Researcher: The target is a DUF2147 domain-containing protein from Candidatus Yanofskybacteria, possibly just one domain of it. The site spans several strands and their neighbouring loops, and the binder is a helical miniprotein of 92 residues.

Target sequence: MKKEYFLKCWVGPGMFPDERSICFKDKDGNDISGFVWAGAVDEENGLVRVDICNETLDVFLVTNGGWELFMSRRVWVPKDAIVIKNKEK

Starting binder: NRFLEALRNILDNNEPEYIISLMERYMRYLQEEVRGSPGTRSEISKLSEIESMSDYVSDEYQNGNMSLAEFKEEALDVMIAMRELAEELQQQ

Folding the sequences together gives this model.
Amino acid sequence: MKKEYFLKCWVGPGMFPDERSICFKDKDGNDISGFVWAGAVDEENGLVRVDICNETLDVFLVTNGGWELFMSRRVWVPKDAIVIKNKEK
Amino acid sequence: NRFLEALRNILDNNEPEYIISLMERYMRYLQEEVRGSPGTRSEISKLSEIESMSDYVSDEYQNGNMSLAEFKEEALDVMIAMRELAEELQQQ
């Protein structure tokens, strides 16, 4: 079973056709914005694929989940901002 | 316009040092696109002007000659120009 993690975010256009802009809130409510690879984004549902680096009881530490982008930092986000999808075959 | 909203989010929610690094990476991308596909004289001139604008904005902010608010507005103009050139290059 393979799990994929998605972060709820605002999605807008990027600088190039293969880019998108995203904006989301960290655990403290600060706005975090960056450009990401368009293939990592589900624009219709406002989701971006992320990797989970760590977690506590209430928060996940996320990083870009295959984004080939300048936003390469790790950010703590509330667990309720994460959507988990299982690959089903 | 939704692109302007996206750019303002980026400029408002990131440190100037990150914005400078963003402009540098986009500048390198554009330089490679022009060199990899022989551009017109107009495109080469636009690239040179964008380089000058980007260097000016970055240098003036780093030297303390530009406020944060001025930096954001100038960087916005630079990034819009970069996107416009990228779109023009894709039409060839």

How do the two fit together?

Modeller: All structures and binding changes here are predictions, not measurements. The binder's first helix lies across the target's strands, from Trp10 to Ser33 and Phe35. Its second and fourth helices meet the target loop carrying Met15 and Phe16. Each mutant is compared with the baseline, the best design so far.

Researcher: What does Lys72Arg/Arg83Lys do in the binder's fourth helix?

Modeller: Predicted affinity is essentially unchanged. Neither residue at 72 makes lasting contact with the target. Lys83 keeps arginine's positive charge and its contact with target Met15, and hydrogen bonds to the backbone of Gly14 and Met15. Elsewhere, binder Asn13 loses its hydrogen bond to target Ser33. The baseline stays.

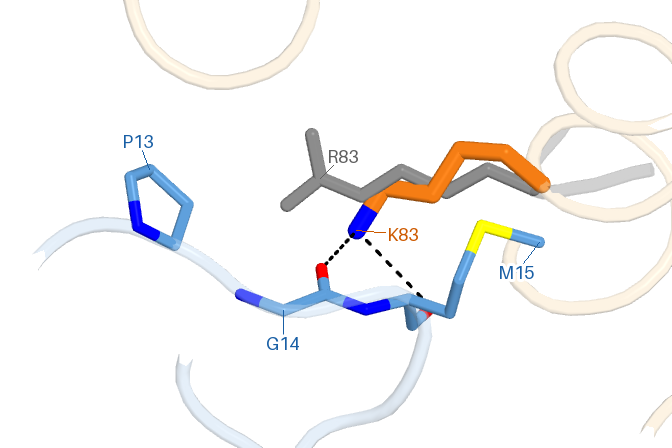
Arg83Lys beside target Pro13, Gly14 and Met15, with the old side chain gray, the new one orange and target residues blue. Only one of the repeated predictions is pictured each time, with dashes for its possible hydrogen bonds; a bond that most other predictions lack is treated as absent in the text.

Researcher: And Arg83Glu?

Modeller: It is predicted to weaken binding and is dropped. Glutamate still touches target Met15, so charge is the likelier cause: exposed backbone carbonyls in that loop would suit a positive hydrogen bond donor better than an acid.

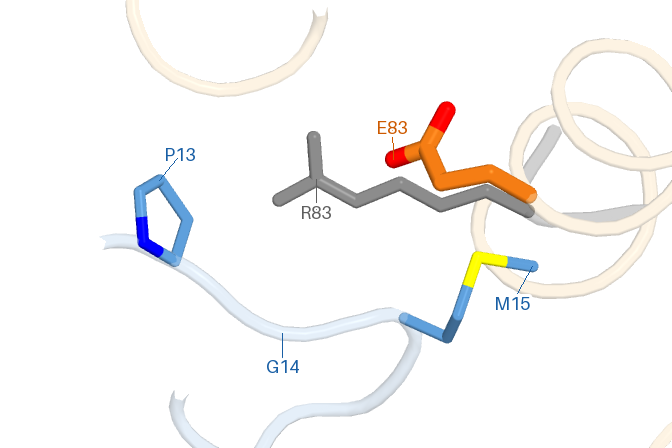
Arg83Glu with target Pro13, Gly14 and Met15.

Researcher: What about Phe3Tyr, in the first helix, together with Arg83Lys?

Modeller: Predicted affinity decreases sharply, so the baseline stands. Phe3 rests against target Pro13, Gly14 and Met15, while tyrosine loses Gly14. Lys83 again bonds to the Gly14 backbone and was tolerated earlier, so suspicion falls on Tyr3, whose hydroxyl may not fit against the loop.

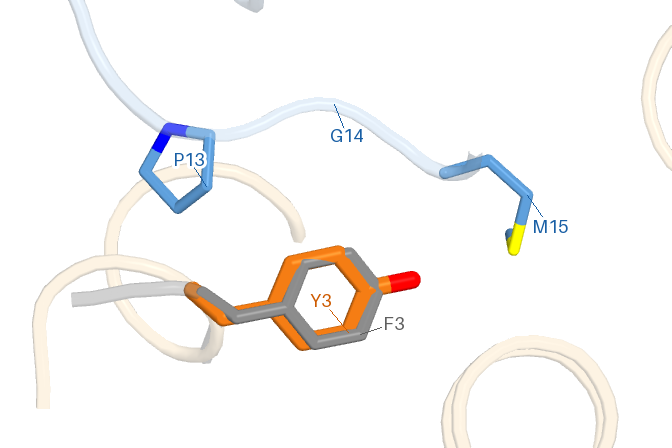
Phe3Tyr with target Pro13, Gly14 and Met15.

Researcher: How does Asn9Arg fare, further along that helix?

Modeller: Predicted binding stays about level. Asparagine only grazes target Trp10, Cys23 and Ser33, whereas the longer arginine settles against Trp10 and Cys23. That added contact is not enough to replace the baseline.

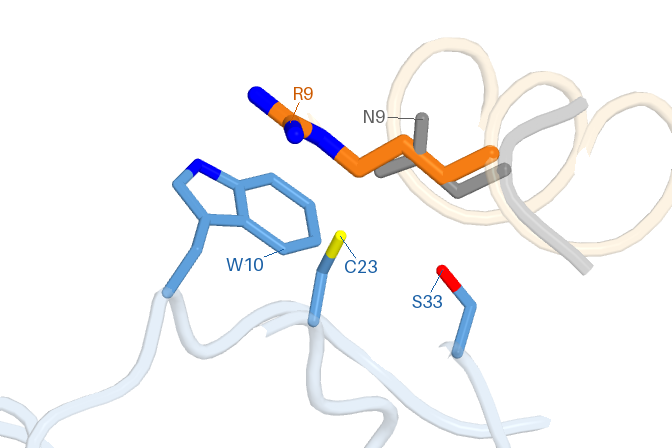
Asn9Arg with target Trp10, Cys23 and Ser33.

Researcher: And Ala86Leu in the fourth helix?

Modeller: It leaves predicted affinity much the same and is not kept. Both residues touch target Phe16, and the larger leucine finds no additional partner.

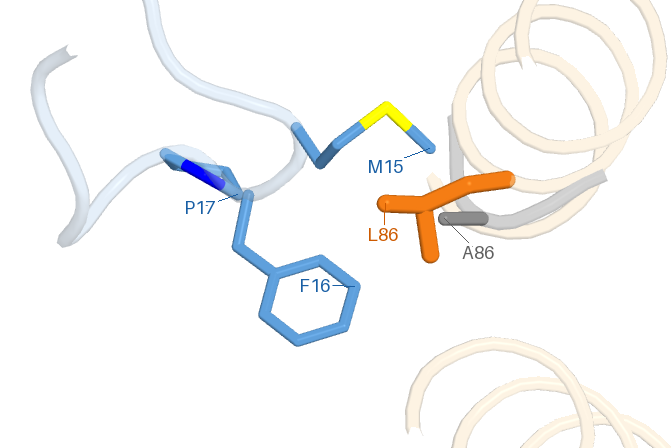
Ala86Leu with target Met15, Phe16 and Pro17.

Researcher: What happens with Ala6Leu/Arg83Gln?

Modeller: The pair is predicted to impair binding severely and is discarded. Ala6 sits against target Trp10 and Arg83 against Met15, but the mutant has no reliable bound arrangement from which to read contacts. Leucine may crowd the strands, and glutamine removes a positive charge; their effects cannot be separated.

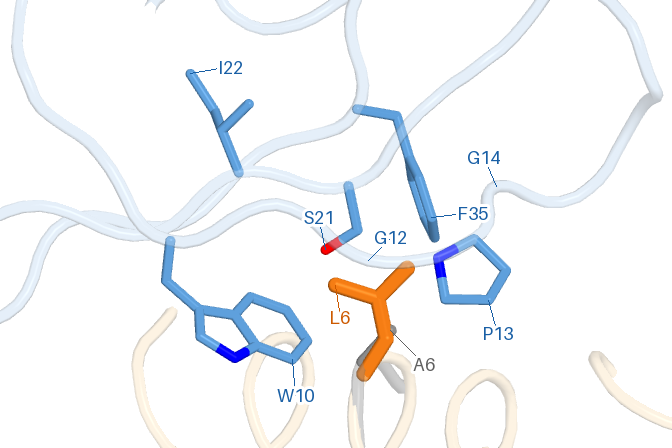
Ala6Leu, laid onto the baseline's pose, with target Trp10, Gly12, Pro13, Ser21 and Phe35.

Researcher: What if Asn9Arg is joined by Tyr29Arg in the second helix?

Modeller: Predicted affinity increases, and this mutant becomes the baseline. Arg9 again lies against target Trp10 and Cys23. Arg29 retains tyrosine's contact with target Phe16 and adds a salt bridge to Asp18, while binder Leu30 also reaches Phe16. Since Asn9Arg alone made little difference, the salt bridge is a plausible source of the gain, though the two mutations may cooperate.

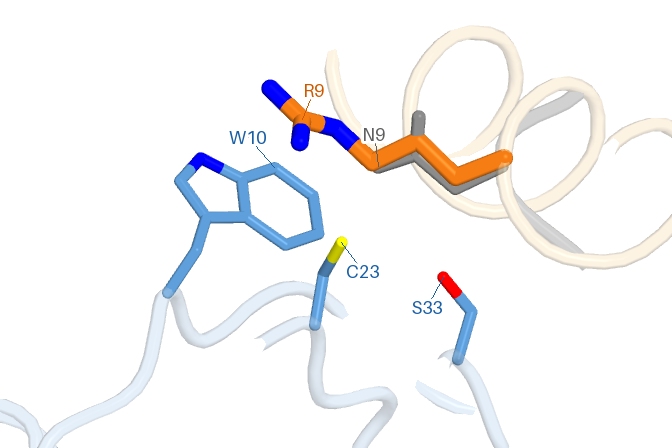
Asn9Arg with target Trp10, Cys23 and Ser33.

Researcher: From there, what does Tyr26Met do in the second helix?

Modeller: There is little predicted change, and Tyr26 stays. Tyrosine touches target Met15, Phe16 and Phe35 and hydrogen bonds to Glu19. Methionine keeps only Met15 and Phe35, which suggests that hydrophobic contact here matters more than the hydrogen bond.

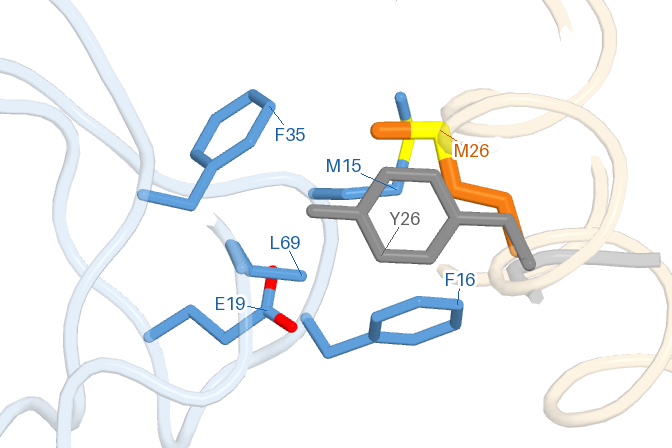
Tyr26Met with target Met15, Phe16, Glu19 and Phe35.

Researcher: And Ile10Val, in the first helix, with Arg29Ala?

Modeller: Together they are predicted to weaken binding, so neither is kept. The shorter valine holds target Gly34 and Phe35 but loses Ser33. Alanine still touches target Phe16 but cannot form the salt bridge to Asp18. Either loss could be responsible.

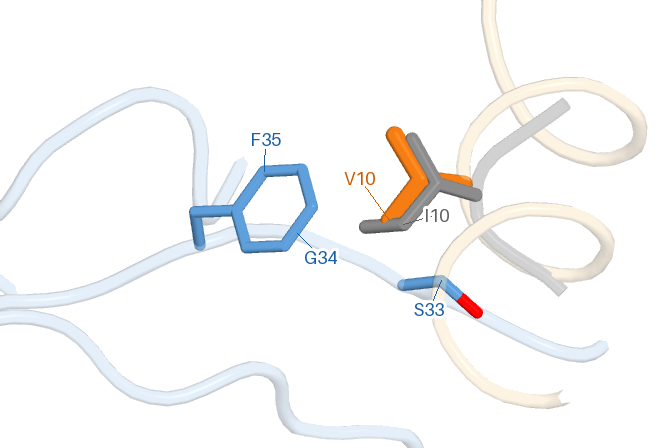
Ile10Val with target Ser33, Gly34 and Phe35.

Researcher: What about Asn13Asp, near the end of the first helix?

Modeller: Predicted affinity holds roughly steady, as does the baseline. Aspartate is similar in shape and keeps both the contact with target Asp31 and the hydrogen bond to Ser33. Placing an acid beside Asp31 carries no evident net cost, although other contacts along the helix shift.

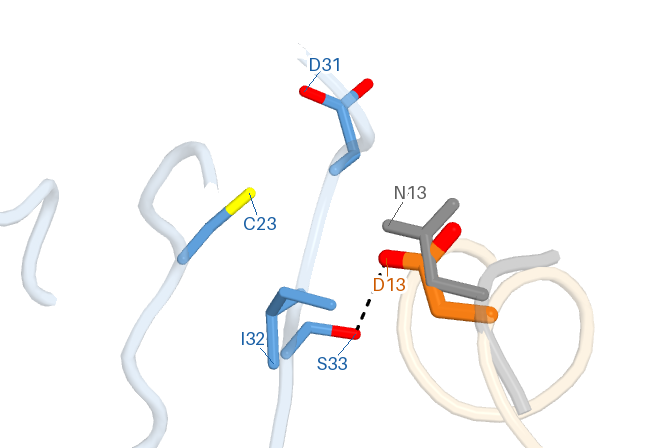
Asn13Asp with target Cys23, Asp31 and Ser33.

Researcher: And Arg25Val in the second helix?

Modeller: No clear change in binding is predicted, so it is not adopted. Arginine touches target Leu69, while valine has no stable partner. That contact appears dispensable.

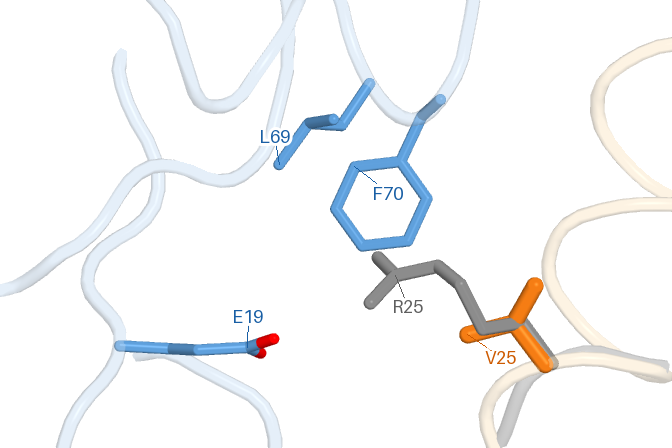
Arg25Val with target Glu19, Leu69 and Phe70.

Researcher: What does Arg29Glu do?

Modeller: It is predicted to impair binding, and Arg29 remains. Glutamate keeps the contact with target Phe16, but the salt bridge disappears and a negative charge now sits near Asp18. This single mutation supports the inference that charge matters at 29.

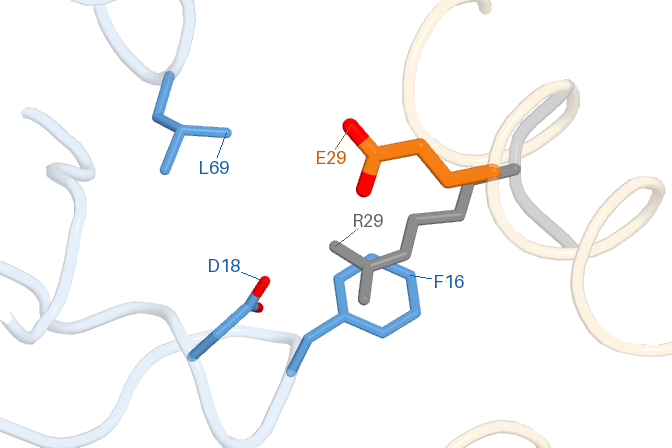
Arg29Glu with target Phe16, Asp18 and Leu69.

Researcher: And Arg2Glu at the start of the first helix?

Modeller: Predicted affinity hardly moves, and the baseline is retained. Arginine contacts target Trp10 and Pro13 and hydrogen bonds to the Val11 backbone. Glutamate keeps only Pro13, and binder Glu5, Ala6 and Arg9 also lose Trp10. The contacts do not explain why this costs so little.

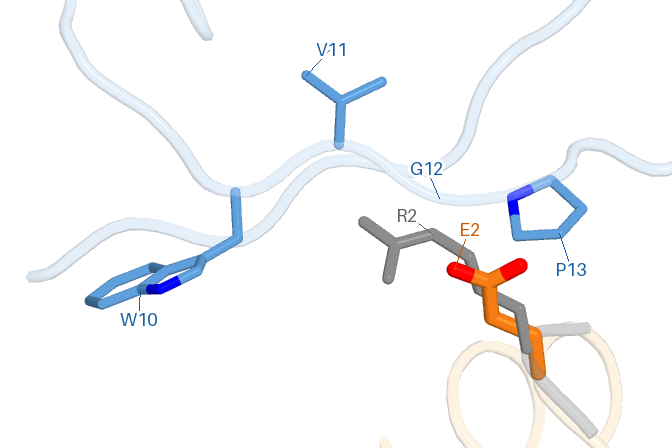
Arg2Glu with target Trp10, Val11, Gly12 and Pro13.

Researcher: How about Ala6Gly?

Modeller: It is predicted to strengthen binding and becomes the new baseline. Alanine's methyl group touches target Trp10, whereas glycine only brushes Trp10 and Ser21. Meanwhile, binder Arg2 gains target Gly12, and binder Met82 gains target Met15. Glycine usually destabilizes a helix, but here removing the side chain may let the binder settle more snugly.

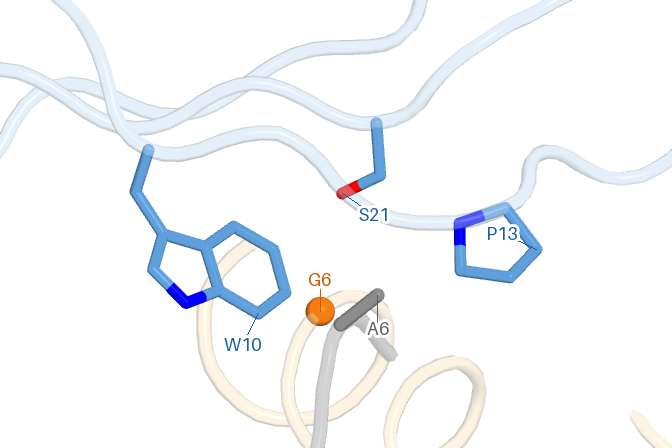
Ala6Gly with target Trp10, Pro13 and Ser21.

Researcher: What follows from Gly6Tyr with Met82Leu in the fourth helix?

Modeller: Predicted affinity decreases steeply, and both are rejected. Tyr6 touches target Trp10, Gly12, Pro13 and Ser21, but binder Arg2 loses Trp10, Gly12 and its hydrogen bond to Val11. Leu82 also largely loses methionine's contact with target Met15. Crowding at 6 would fit the earlier leucine and glycine results, though neither bulky residue appears as a single mutation.

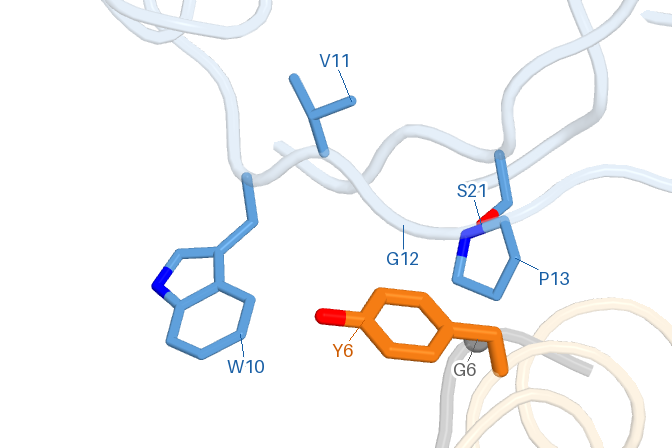
Gly6Tyr with target Trp10, Val11, Gly12, Pro13 and Ser21.

Researcher: And Asn14Ile, in the loop after the first helix?

Modeller: This one is predicted to weaken binding, so Asn14 stays. Asparagine hydrogen bonds to the backbone of target Ser33. Isoleucine's side chain cannot, and merely skims Phe70. Losing that polar link probably accounts for the decrease.

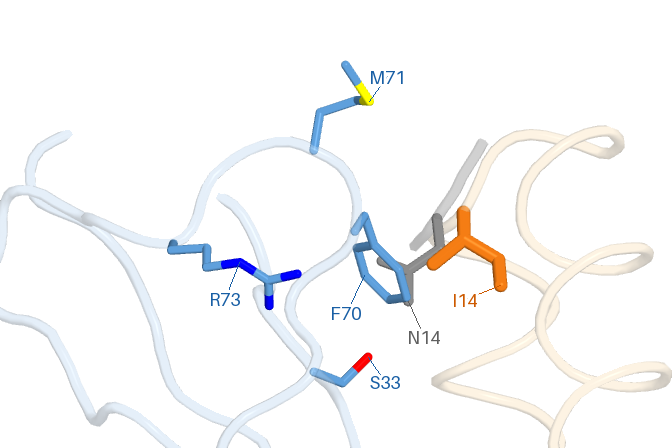
Asn14Ile with target Ser33, Phe70, Met71 and Arg73.

Researcher: What does Tyr26Ile/Arg83Lys give?

Modeller: About the same predicted affinity, leaving the baseline in place. Ile26 keeps target Met15 and Phe16 but loses Phe35 and Glu19, again suggesting that the hydrogen bond to Glu19 is optional. Lys83 touches target Met15 and bonds to the Gly14 backbone, just as Arg83 does in this baseline.

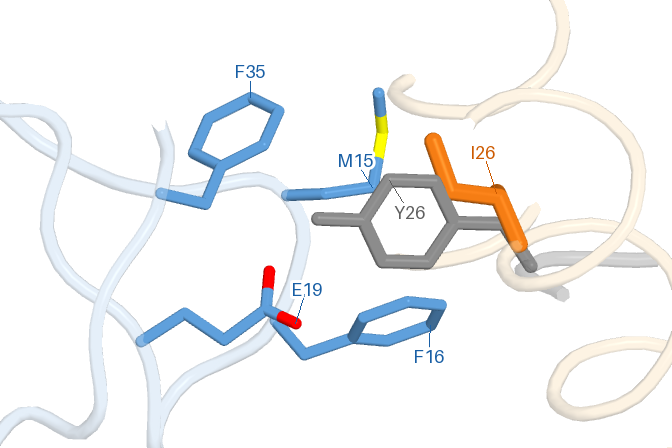
Tyr26Ile with target Met15, Phe16, Glu19 and Phe35.

Researcher: And Tyr18Asp in the second helix?

Modeller: It is predicted to be roughly neutral and is not carried forward. Tyrosine has only glancing contact with target Met71, and aspartate touches Phe70 instead. Tolerance of such different chemistry suggests a peripheral position.

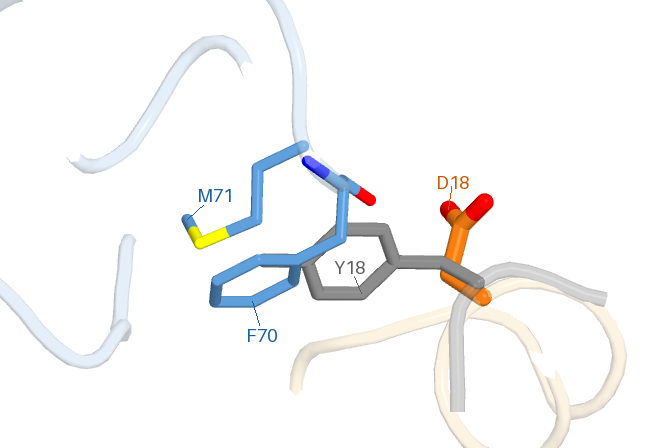
Tyr18Asp with target Phe70 and Met71.

Researcher: Which design comes out best overall?

Modeller: The one carrying Ala6Gly/Asn9Arg/Tyr29Arg. It is predicted to improve binding greatly over the start, and its interface is modelled with confidence.

Final binder: NRFLEGLRRILDNNEPEYIISLMERYMRRLQEEVRGSPGTRSEISKLSEIESMSDYVSDEYQNGNMSLAEFKEEALDVMIAMRELAEELQQQ

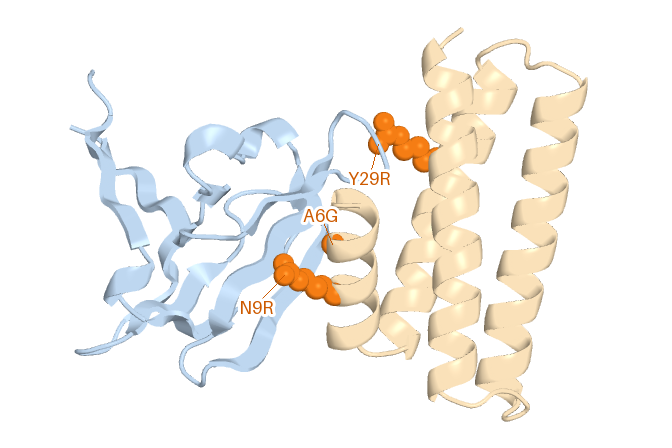
The whole final complex, with the target pale blue, the binder pale orange and side chains that differ from the start as orange spheres.

Researcher: So what does this target want from a binder?

Modeller: The predictions favor hydrophobic contact around the target's Met15 and Phe16 loop and Phe35, supplied by binder Phe3, Ile10, Leu22, Tyr26, Leu30, Met79 and Met82. Position 26 also accepts methionine or isoleucine. Near target Trp10, they favor glycine at binder position 6, with Arg2, Glu5 and Arg9 meeting the tryptophan, although neither arginine appears essential.

The favored polar residues are arginine at binder position 29 for target Asp18, arginine or lysine at 83 for the Gly14 backbone, and asparagine at 14 for the Ser33 backbone. Binder positions 2, 13, 18, 25 and 86 tolerate the substitutions tried.

The predictions argue against acids at 29 or 83 and isoleucine at 14. Bulk at 6 and tyrosine at 3 are also best avoided, though that evidence comes from paired mutations.